Designing a minibinder for a bacterial thioredoxin-related protein

The site on this bacterial thioredoxin-related protein mixes aromatic rings and aliphatic side chains with charged groups and exposed backbone. A binder has to cover the greasy parts while giving the polar groups something in exchange for the water they lose. All structures and binding outcomes here are computed predictions, not laboratory measurements.

Target sequence: MRKLILLLVLTLFVASCSRNKESVSSPQIKDITPKSSYNLLIVESESCIYCKQLDKDMRENESLKKALIGIDIHKLLYESNAKVRYKFGKEEGINQEDELVKMLGVNSFPYLIFYDKDGRIILSIPGYIEPKTFACVADYIKDNQYKRKSLQDYLKDKKCA

Starting minibinder, 90 residues: GVEVSEEELEEFEKLIDEAVELKKSGVSLEELAKIIIKFAGGDPEKAAKLLYEYGKRNIDKLKDDAVQMIIQYLNQKYLLNYIFFFEYDQ

Backbone model:
Amino acid sequence: MRKLILLLVLTLFVASCSRNKESVSSPQIKDITPKSSYNLLIVESESCIYCKQLDKDMRENESLKKALIGIDIHKLLYESNAKVRYKFGKEEGINQEDELVKMLGVNSFPYLIFYDKDGRIILSIPGYIEPKTFACVADYIKDNQYKRKSLQDYLKDKKCA
Amino acid sequence: GVEVSEEELEEFEKLIDEAVELKKSGVSLEELAKIIIKFAGGDPEKAAKLLYEYGKRNIDKLKDDAVQMIIQYLNQKYLLNYIFFFEYDQ
């Protein structure tokens, strides 16, 4: 999986960069490169009932909102051709949102990808998670618990599910 | 580990299509989830792998409300411990 993603990213990077005549740093290019110690990419679709519920939870659930403080959050839309600048480990470049969604091997909506300051993917979650569990996952990431124990054990110990 | 053959995935795709039709006919999500788990031999790790491969190959079908509801119910009730993918290996 990672080797396949690396090859696709290199190919698309070269092809994508040749047409930008004005500026690669244009404000219209979405930038999801890691700017924080902890970053979250949420991959969504326009026709996604659980994406709408997740978005509502993130706006309205106070415990979840607090748990997400300190995490830099970005979105990709499966139906979008808009350009996005990315960095996942050593794989970096500019691509269309829909192509990046395919490159990442996304298999559900919503799809959540936590990544660190170097763009290394820490955890991928295929599907909607309820606010209580989501808040616990965010804490698991921010507290570096992924370096010490599995998410499953953490969620059980904290009674998060 | 757990492997999914091309033949299994093709049969699983048909099963999901049938599950969507059964849902429209009023079959409960719990009953549909049990059918899907039984297809995987009662193995939640196998079921999670089948769903992973299904979603990759059928991403446009994931936009269908019935498909979303079936998968979400499975994930939440049966597969929670098997759907989190750790990629941290440094």

Each design is made from the best one so far, called the parent, and compared with it. Edited residues belong to the binder, and the residues they touch belong to the target.

The first design changes Lys56 to Glu and Asp60 to Asn. Lys56 grazes the target loop from Gly105 to Asn107, and Asp60 hydrogen-bonds to Tyr78. The predicted verdict is strongly destabilizing for binding. No reliable pose emerges, so there are no new contacts to read. The charge reversal, an altered hydrogen bond, or both could be responsible.

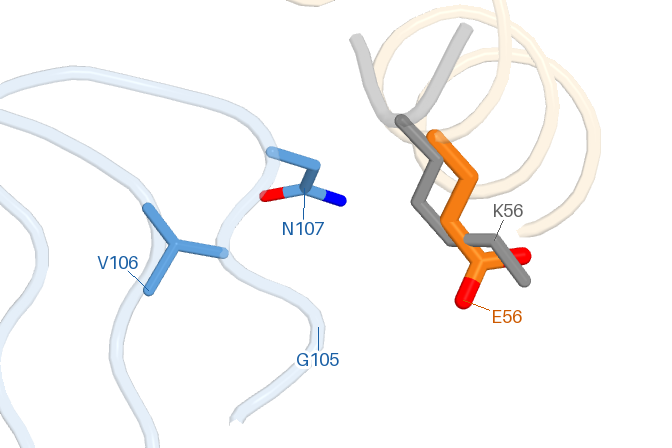
Lys56 to Glu beside target Gly105, Val106 and Asn107, with the old side chain gray, the new one orange and target residues blue. Throughout, dashed lines are the polar contacts of just the one model drawn; the discussion ignores those that don't recur across predictions.

The next design changes Tyr52 to Gln and Asp65 to Glu. Tyr52 rests against the target's Asn107, while Asp65 only brushes Ile49. Think of this pair as an upgrade to predicted binding. Gln52 makes less contact with Asn107, and Glu65 settles against Ile49, perhaps because its extra methylene extends its reach. Either edit could account for the gain, and both enter the parent.

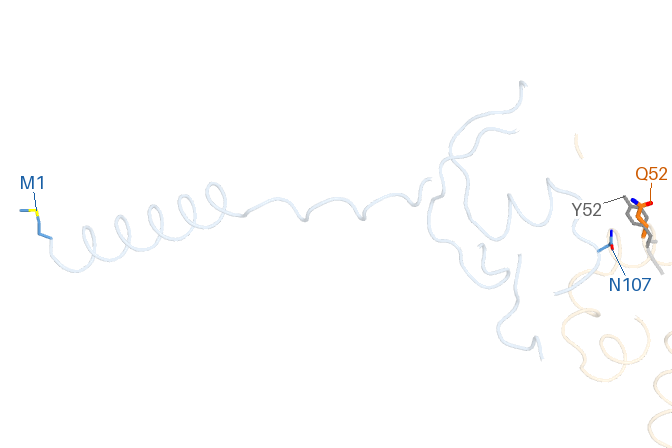
Tyr52 to Gln, with target Met1 and Asn107.

Leu51 to Phe, Gln72 to Lys and Phe86 to Leu come together. Gln72 lies against the target's Tyr50 and Tyr128 and hydrogen-bonds to the Tyr128 backbone. Leu51 skims Asn107, and Phe86 skims Tyr111 and the stretch around Leu123. The combination is a large loss for predicted binding. No dependable pose results. Lysine cannot accept a hydrogen bond as glutamine can, which may matter, but the cause is unresolved.

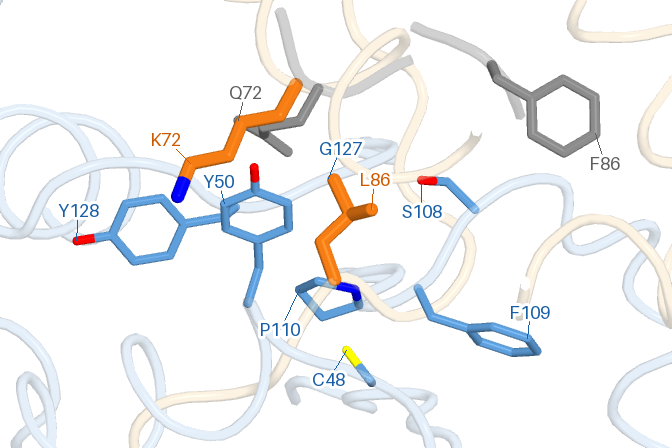
Phe86 to Leu and Gln72 to Lys laid onto the parent's pose, with target residues including Tyr50, Phe109 and Tyr128.

Another design changes Ile59 to Phe, Met69 to Glu and Gln72 to His. Ile59 nestles among the target's Tyr78, Val106 and Phe109, Met69 covers Ile49, and Gln72 spans Tyr50 and Tyr128. This binder is predicted to hold the target much more loosely. Phe59 keeps Tyr78 but turns toward Asp98, Val101 and Lys102, Glu69 hardly reaches Ile49, and His72 loses Tyr128. The binder's Lys63 also loses its salt bridge to Glu79, so the damage probably has several sources.

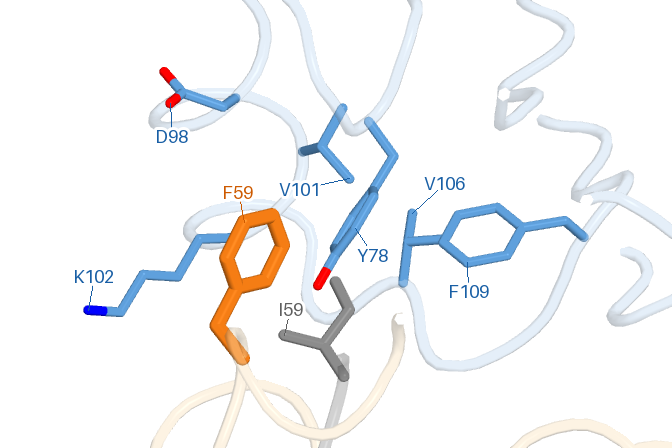
Ile59 to Phe among target Tyr78, Asp98, Val101, Lys102, Val106 and Phe109.

Now take Lys63 to Arg, Asn75 to Tyr and Glu87 to Arg. Lys63 touches the target's Tyr78 and pairs with Glu79, Asn75 hydrogen-bonds to the Pro126 backbone, and Glu87 sits lightly near Ile121 and Ile122. The computed verdict is stabilizing for binding. Arg63 keeps the salt bridge and adds a backbone hydrogen bond with Ser47. Tyr75 lies on Pro126, while Arg87 meets Ile121 and pairs backbone to backbone with Ile122. Aromatic rings often sit well on proline, though any of these changes may help. All three are carried forward.

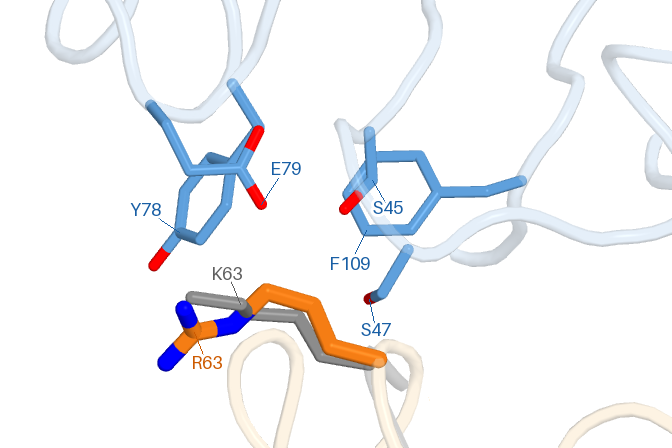
Lys63 to Arg, with target Ser47, Tyr78, Glu79 and Phe109.

In the binder's tail, a design changes Phe86 to Gln, Tyr88 to Phe and Asp89 to Glu. Phe86 touches the target's Tyr146, Tyr88 lies against Ile122, Tyr146 and Lys147, and Asp89 has no regular partner. Think of these as neutral edits for predicted binding. Gln86 makes only slight contact, Glu89 stays free, and the binder's Phe88 moves to a patch including Met103, Leu104 and Ile121. The tail seems to have alternative resting places. The parent stays.

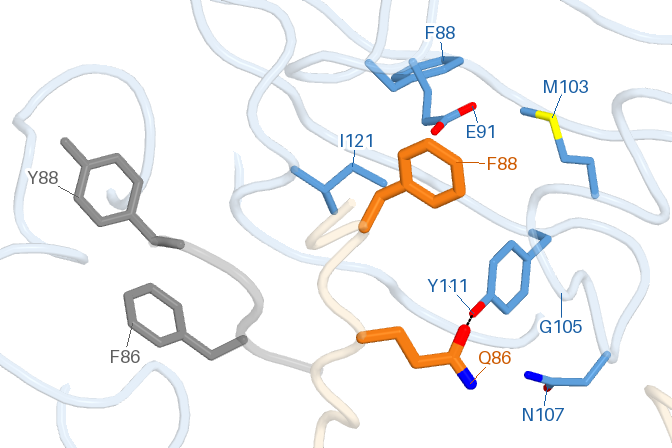
Tyr88 to Phe and Phe86 to Gln, with the parent laid onto the new pose near target Phe88, Glu91, Met103 and Ile121.

Arg63 to Leu and Gln72 to Leu replace the side chains that bond to the target's Glu79 and Tyr128 backbone. The pair is a heavy loss for modelled binding. Leu63 contacts Tyr78 and Phe109, and Leu72 still meets Tyr50 and Tyr128, but the salt bridge and the bond to Tyr128 disappear. Hydrophobic contact apparently cannot make up for the lost polar interactions.

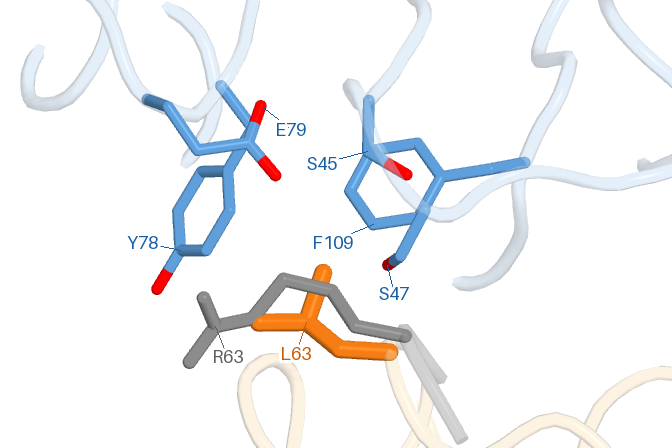
Arg63 to Leu beside target Tyr78, Glu79 and Phe109.

Next come Gly55 to Ile and Gln68 to Ala. Gly55 just reaches the target's Val106 and Asn107, while Gln68 touches Tyr50 and hydrogen-bonds to the backbone of Ser47 and Ile49. This design is expected to bind far more loosely. Its placement is uncertain, so the explanation is conjecture: alanine cannot make those side-chain bonds, and isoleucine may crowd a spot where glycine fits.

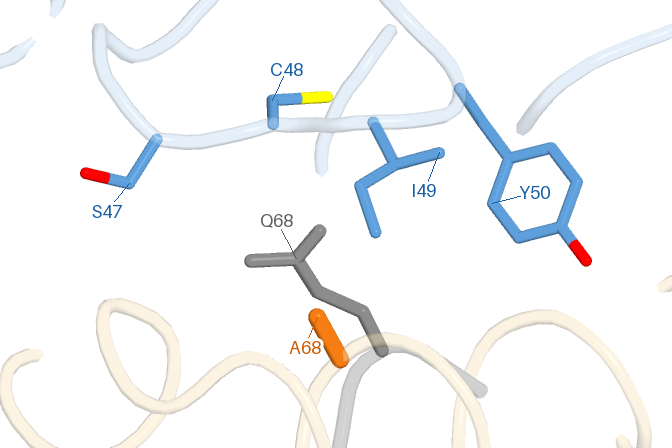
Gln68 to Ala beside target Ser47, Cys48, Ile49 and Tyr50.

Consider Ile59 to Leu, Gln76 to Ala and Arg87 to Met. Ile59 occupies the target's Tyr78, Val106 and Phe109 patch, Gln76 brushes Tyr128 and Glu130, and Arg87 lies along Ile121 and Ile122. The predicted verdict is neutral for binding. Leu59 retains Tyr78 and Phe109, Ala76 has no lasting contact, and Met87 makes only glancing ones. Leucine seems an adequate substitute of the same size, and the other two side chains look dispensable here. The parent is unchanged.

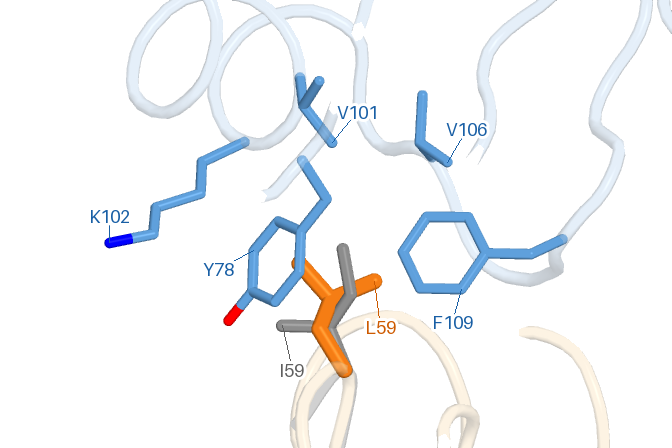
Ile59 to Leu, with target Tyr78, Val106 and Phe109.

A further design changes Lys56 to His, Arg63 to Glu and Arg87 to Trp. In the parent, Lys56 leans on the target's Gly105 and Asn107, Arg63 pairs with Glu79, and Arg87 meets Ile121 and Ile122. Think of this set as a severe downgrade to predicted binding. His56 and Trp87 keep only faint contact, and Glu63 puts a negative charge beside Glu79. Repulsion where there was attraction is a likely contributor.

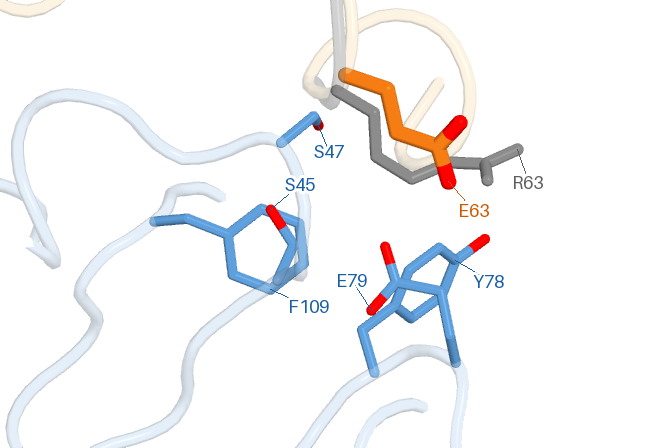
Arg63 to Glu near target Ser47, Tyr78 and Glu79.

Lys56 to Arg is paired with Leu62 to Met. Lys56 contacts the target's Gly105 and Asn107, and Leu62 covers Asn107, Ser108 and Phe109. The pair is binding-neutral in the prediction. Arg56 loosens its contact with the loop, while Met62 keeps the partners leucine had. Each edit preserves the side chain's general character, which may explain the even result. The parent is retained.

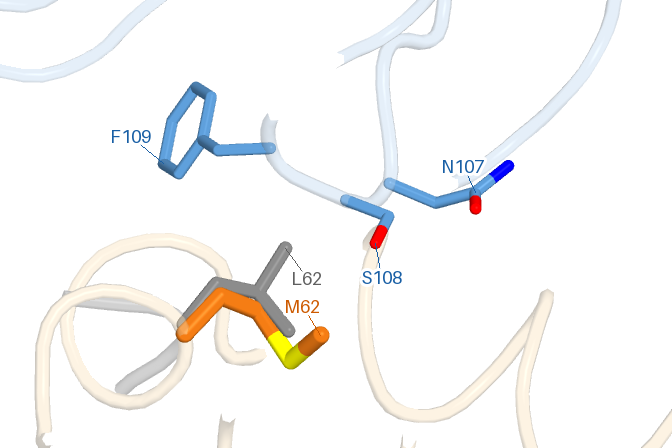
Leu62 to Met against target Asn107, Ser108 and Phe109.

Now Arg63 to Asn accompanies Gln68 to Leu. Arg63 supplies the salt bridge to the target's Glu79, and Gln68 bonds to the backbone of Ser47 and Ile49. This binder is predicted to attach much more weakly. No trustworthy pose is found. Asparagine is short and uncharged, and leucine's side chain cannot hydrogen-bond, so both polar attachments are plausibly lost.

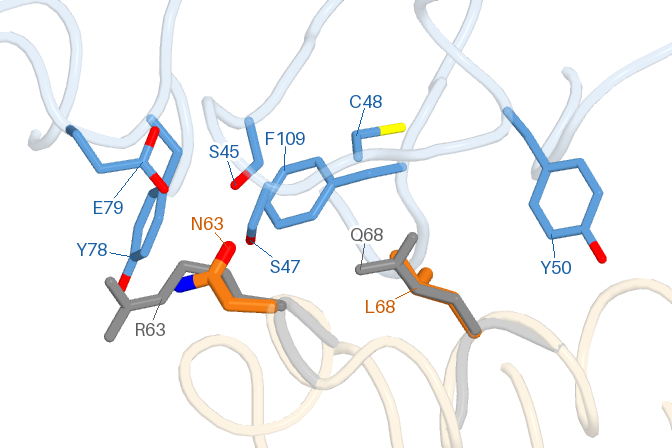
Arg63 to Asn and Gln68 to Leu laid onto the parent's pose, with target Ser47, Tyr50, Tyr78 and Glu79.

Another design combines Pro44 to Leu with Leu62 to Met. Pro44 sits in the binder's third helix without a regular target contact, and Leu62 lies across the target's Asn107 to Phe109. The computed verdict is stabilizing for binding. Leu44 also lacks a partner, and Met62 covers Ser108 and Phe109. The binder's Ile59, Arg63 and Gln68 gain contact with Asn107, Phe109 and Ile49 respectively, while its tail loses some contacts. Since Met62 brings no net gain alongside Arg56, removing a proline from the helix may be what helps, but neither edit is tested alone. Both join the parent.

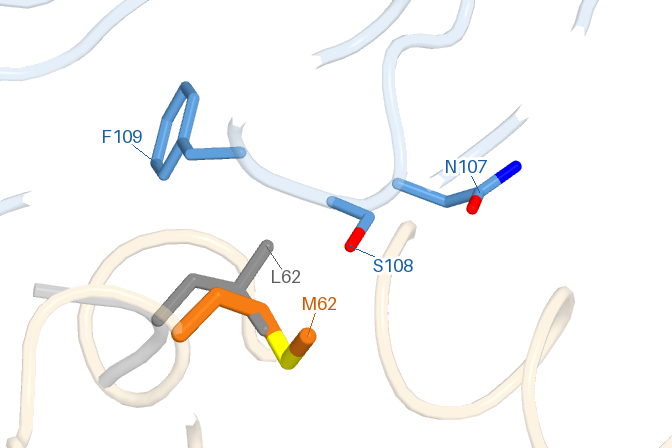
Leu62 to Met, with target Asn107, Ser108 and Phe109.

From this parent come Gln72 to Val and Arg87 to Asn. Gln72 still touches the target's Tyr50 and bonds to the Tyr128 backbone, while Arg87 now has no steady partner. Think of these edits as a major downgrade to modelled binding. Val72 touches both tyrosines without the hydrogen bond, and Asn87 engages Ile121 and Ile122. The binder shifts and gives up contacts along Gly105 to Asn107, suggesting that glutamine helps hold it in register.

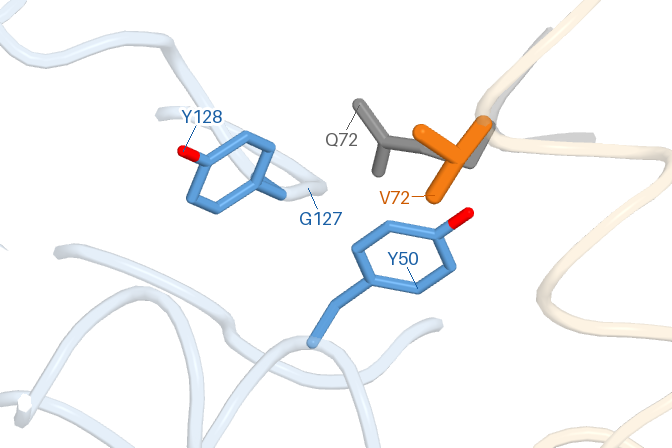
Gln72 to Val beside target Tyr50, Gly127 and Tyr128.

Next are Gln72 to Phe and Ile83 to Val. Gln72 has the same hold on the target's Tyr50 and Tyr128, and Ile83 grazes Gln152. The result is a large loss for predicted binding. Phe72 meets both tyrosines but cannot form the hydrogen bond. Val83 reaches Pro126, while the binder's Tyr75 loses Pro126 and Gly127. Even with aromatic neighbors, a ring seems a poor replacement for the amide.

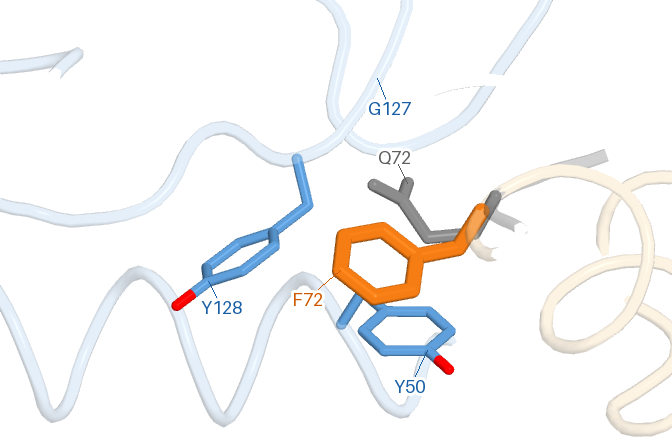
Gln72 to Phe, with target Tyr50, Gly127 and Tyr128.

Ile59 to Val comes with Phe84 to Asn. Ile59 contacts the target's Tyr78, Val106, Asn107 and Phe109, and Phe84 rests on Ile125 and Leu151. The design is expected to bind far less tightly. Val59 keeps only Tyr78 and Phe109, and Asn84 makes no lasting contact. Leucine at 59 is tolerated with those same partners, so suspicion falls on the missing Phe84 ring, although valine's smaller size may also matter.

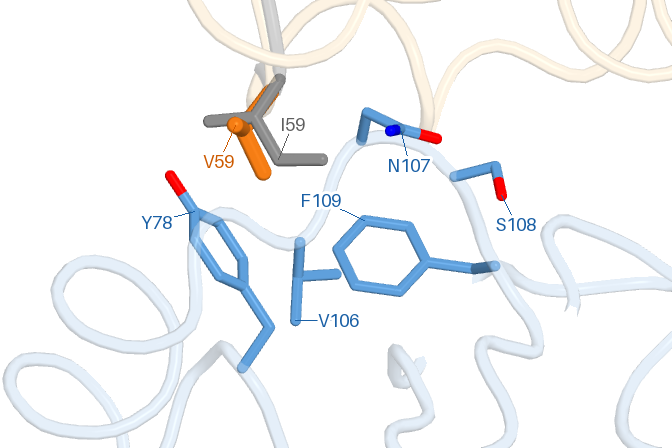
Ile59 to Val among target Tyr78, Val106, Asn107 and Phe109.

Now take Ile59 to Arg and Ile83 to Leu. Ile59 sits in the largely hydrophobic patch around the target's Phe109, and Ile83 lightly meets Gln152. The predicted verdict is strongly destabilizing for binding. Arg59 keeps Tyr78 and hydrogen-bonds to Asn107 and the Val106 backbone, but leaves Phe109, while Leu83 reaches Pro126. The pose moves, and the binder's Asp60 loses its bond to Tyr78. A long, charged side chain probably fits this patch poorly despite its new bonds.

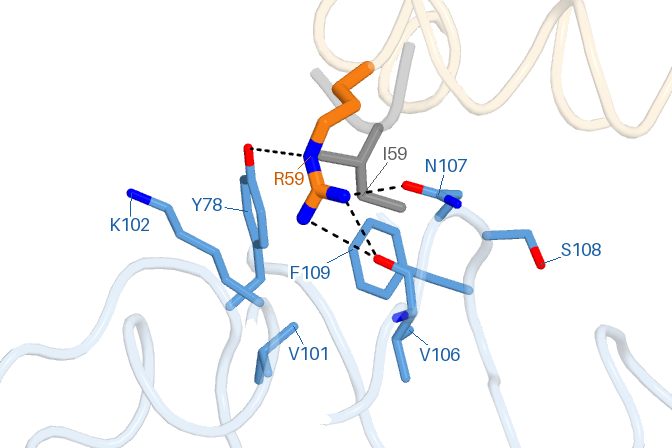
Ile59 to Arg, with target Tyr78, Val106, Asn107 and Phe109.

The best design overall carries Pro44 to Leu, Tyr52 to Gln, Leu62 to Met, Lys63 to Arg, Asp65 to Glu, Asn75 to Tyr and Glu87 to Arg. Its predicted binding is far better than that of the starting design, and its interface is modelled with confidence.

Final sequence: GVEVSEEELEEFEKLIDEAVELKKSGVSLEELAKIIIKFAGGDLEKAAKLLQEYGKRNIDKMRDEAVQMIIQYLYQKYLLNYIFFFRYDQ

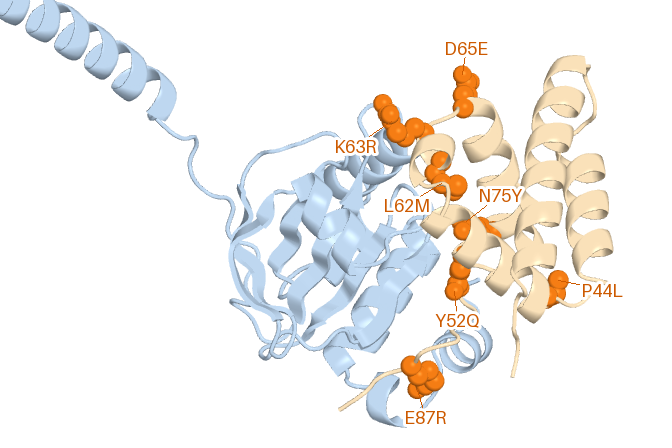
The final complex, with the target pale blue, the binder pale orange and side chains that differ from the start as orange spheres.

The predictions favor a binder that combines well-placed polar groups with fitted hydrophobic contacts, though each preference is inferred from edits made in groups. Binder Gln72 bonds to the target's Tyr128 backbone, and Gln68 to the backbone of Ser47 and Ile49. Every design replacing either amide fares much worse. Position 63 favors a long, positive side chain facing the target's Glu79, with binder Asp60 bonding to Tyr78 nearby.

For packing, the predictions favor isoleucine or leucine at binder position 59 and methionine or leucine at 62, both against the target's Phe109. The best design also sets Tyr75 on the target's Pro126, and Tyr82 and Phe84 on its Ile125 and Leu151. Position 76 and the tail from 86 to 89 appear more forgiving. The changes to avoid, on these predictions, are removing the positive charge at 63, giving up the hydrogen bonds at 68 or 72, putting an aromatic or charged side chain at 59, and trading the ring at 84 for a small polar group.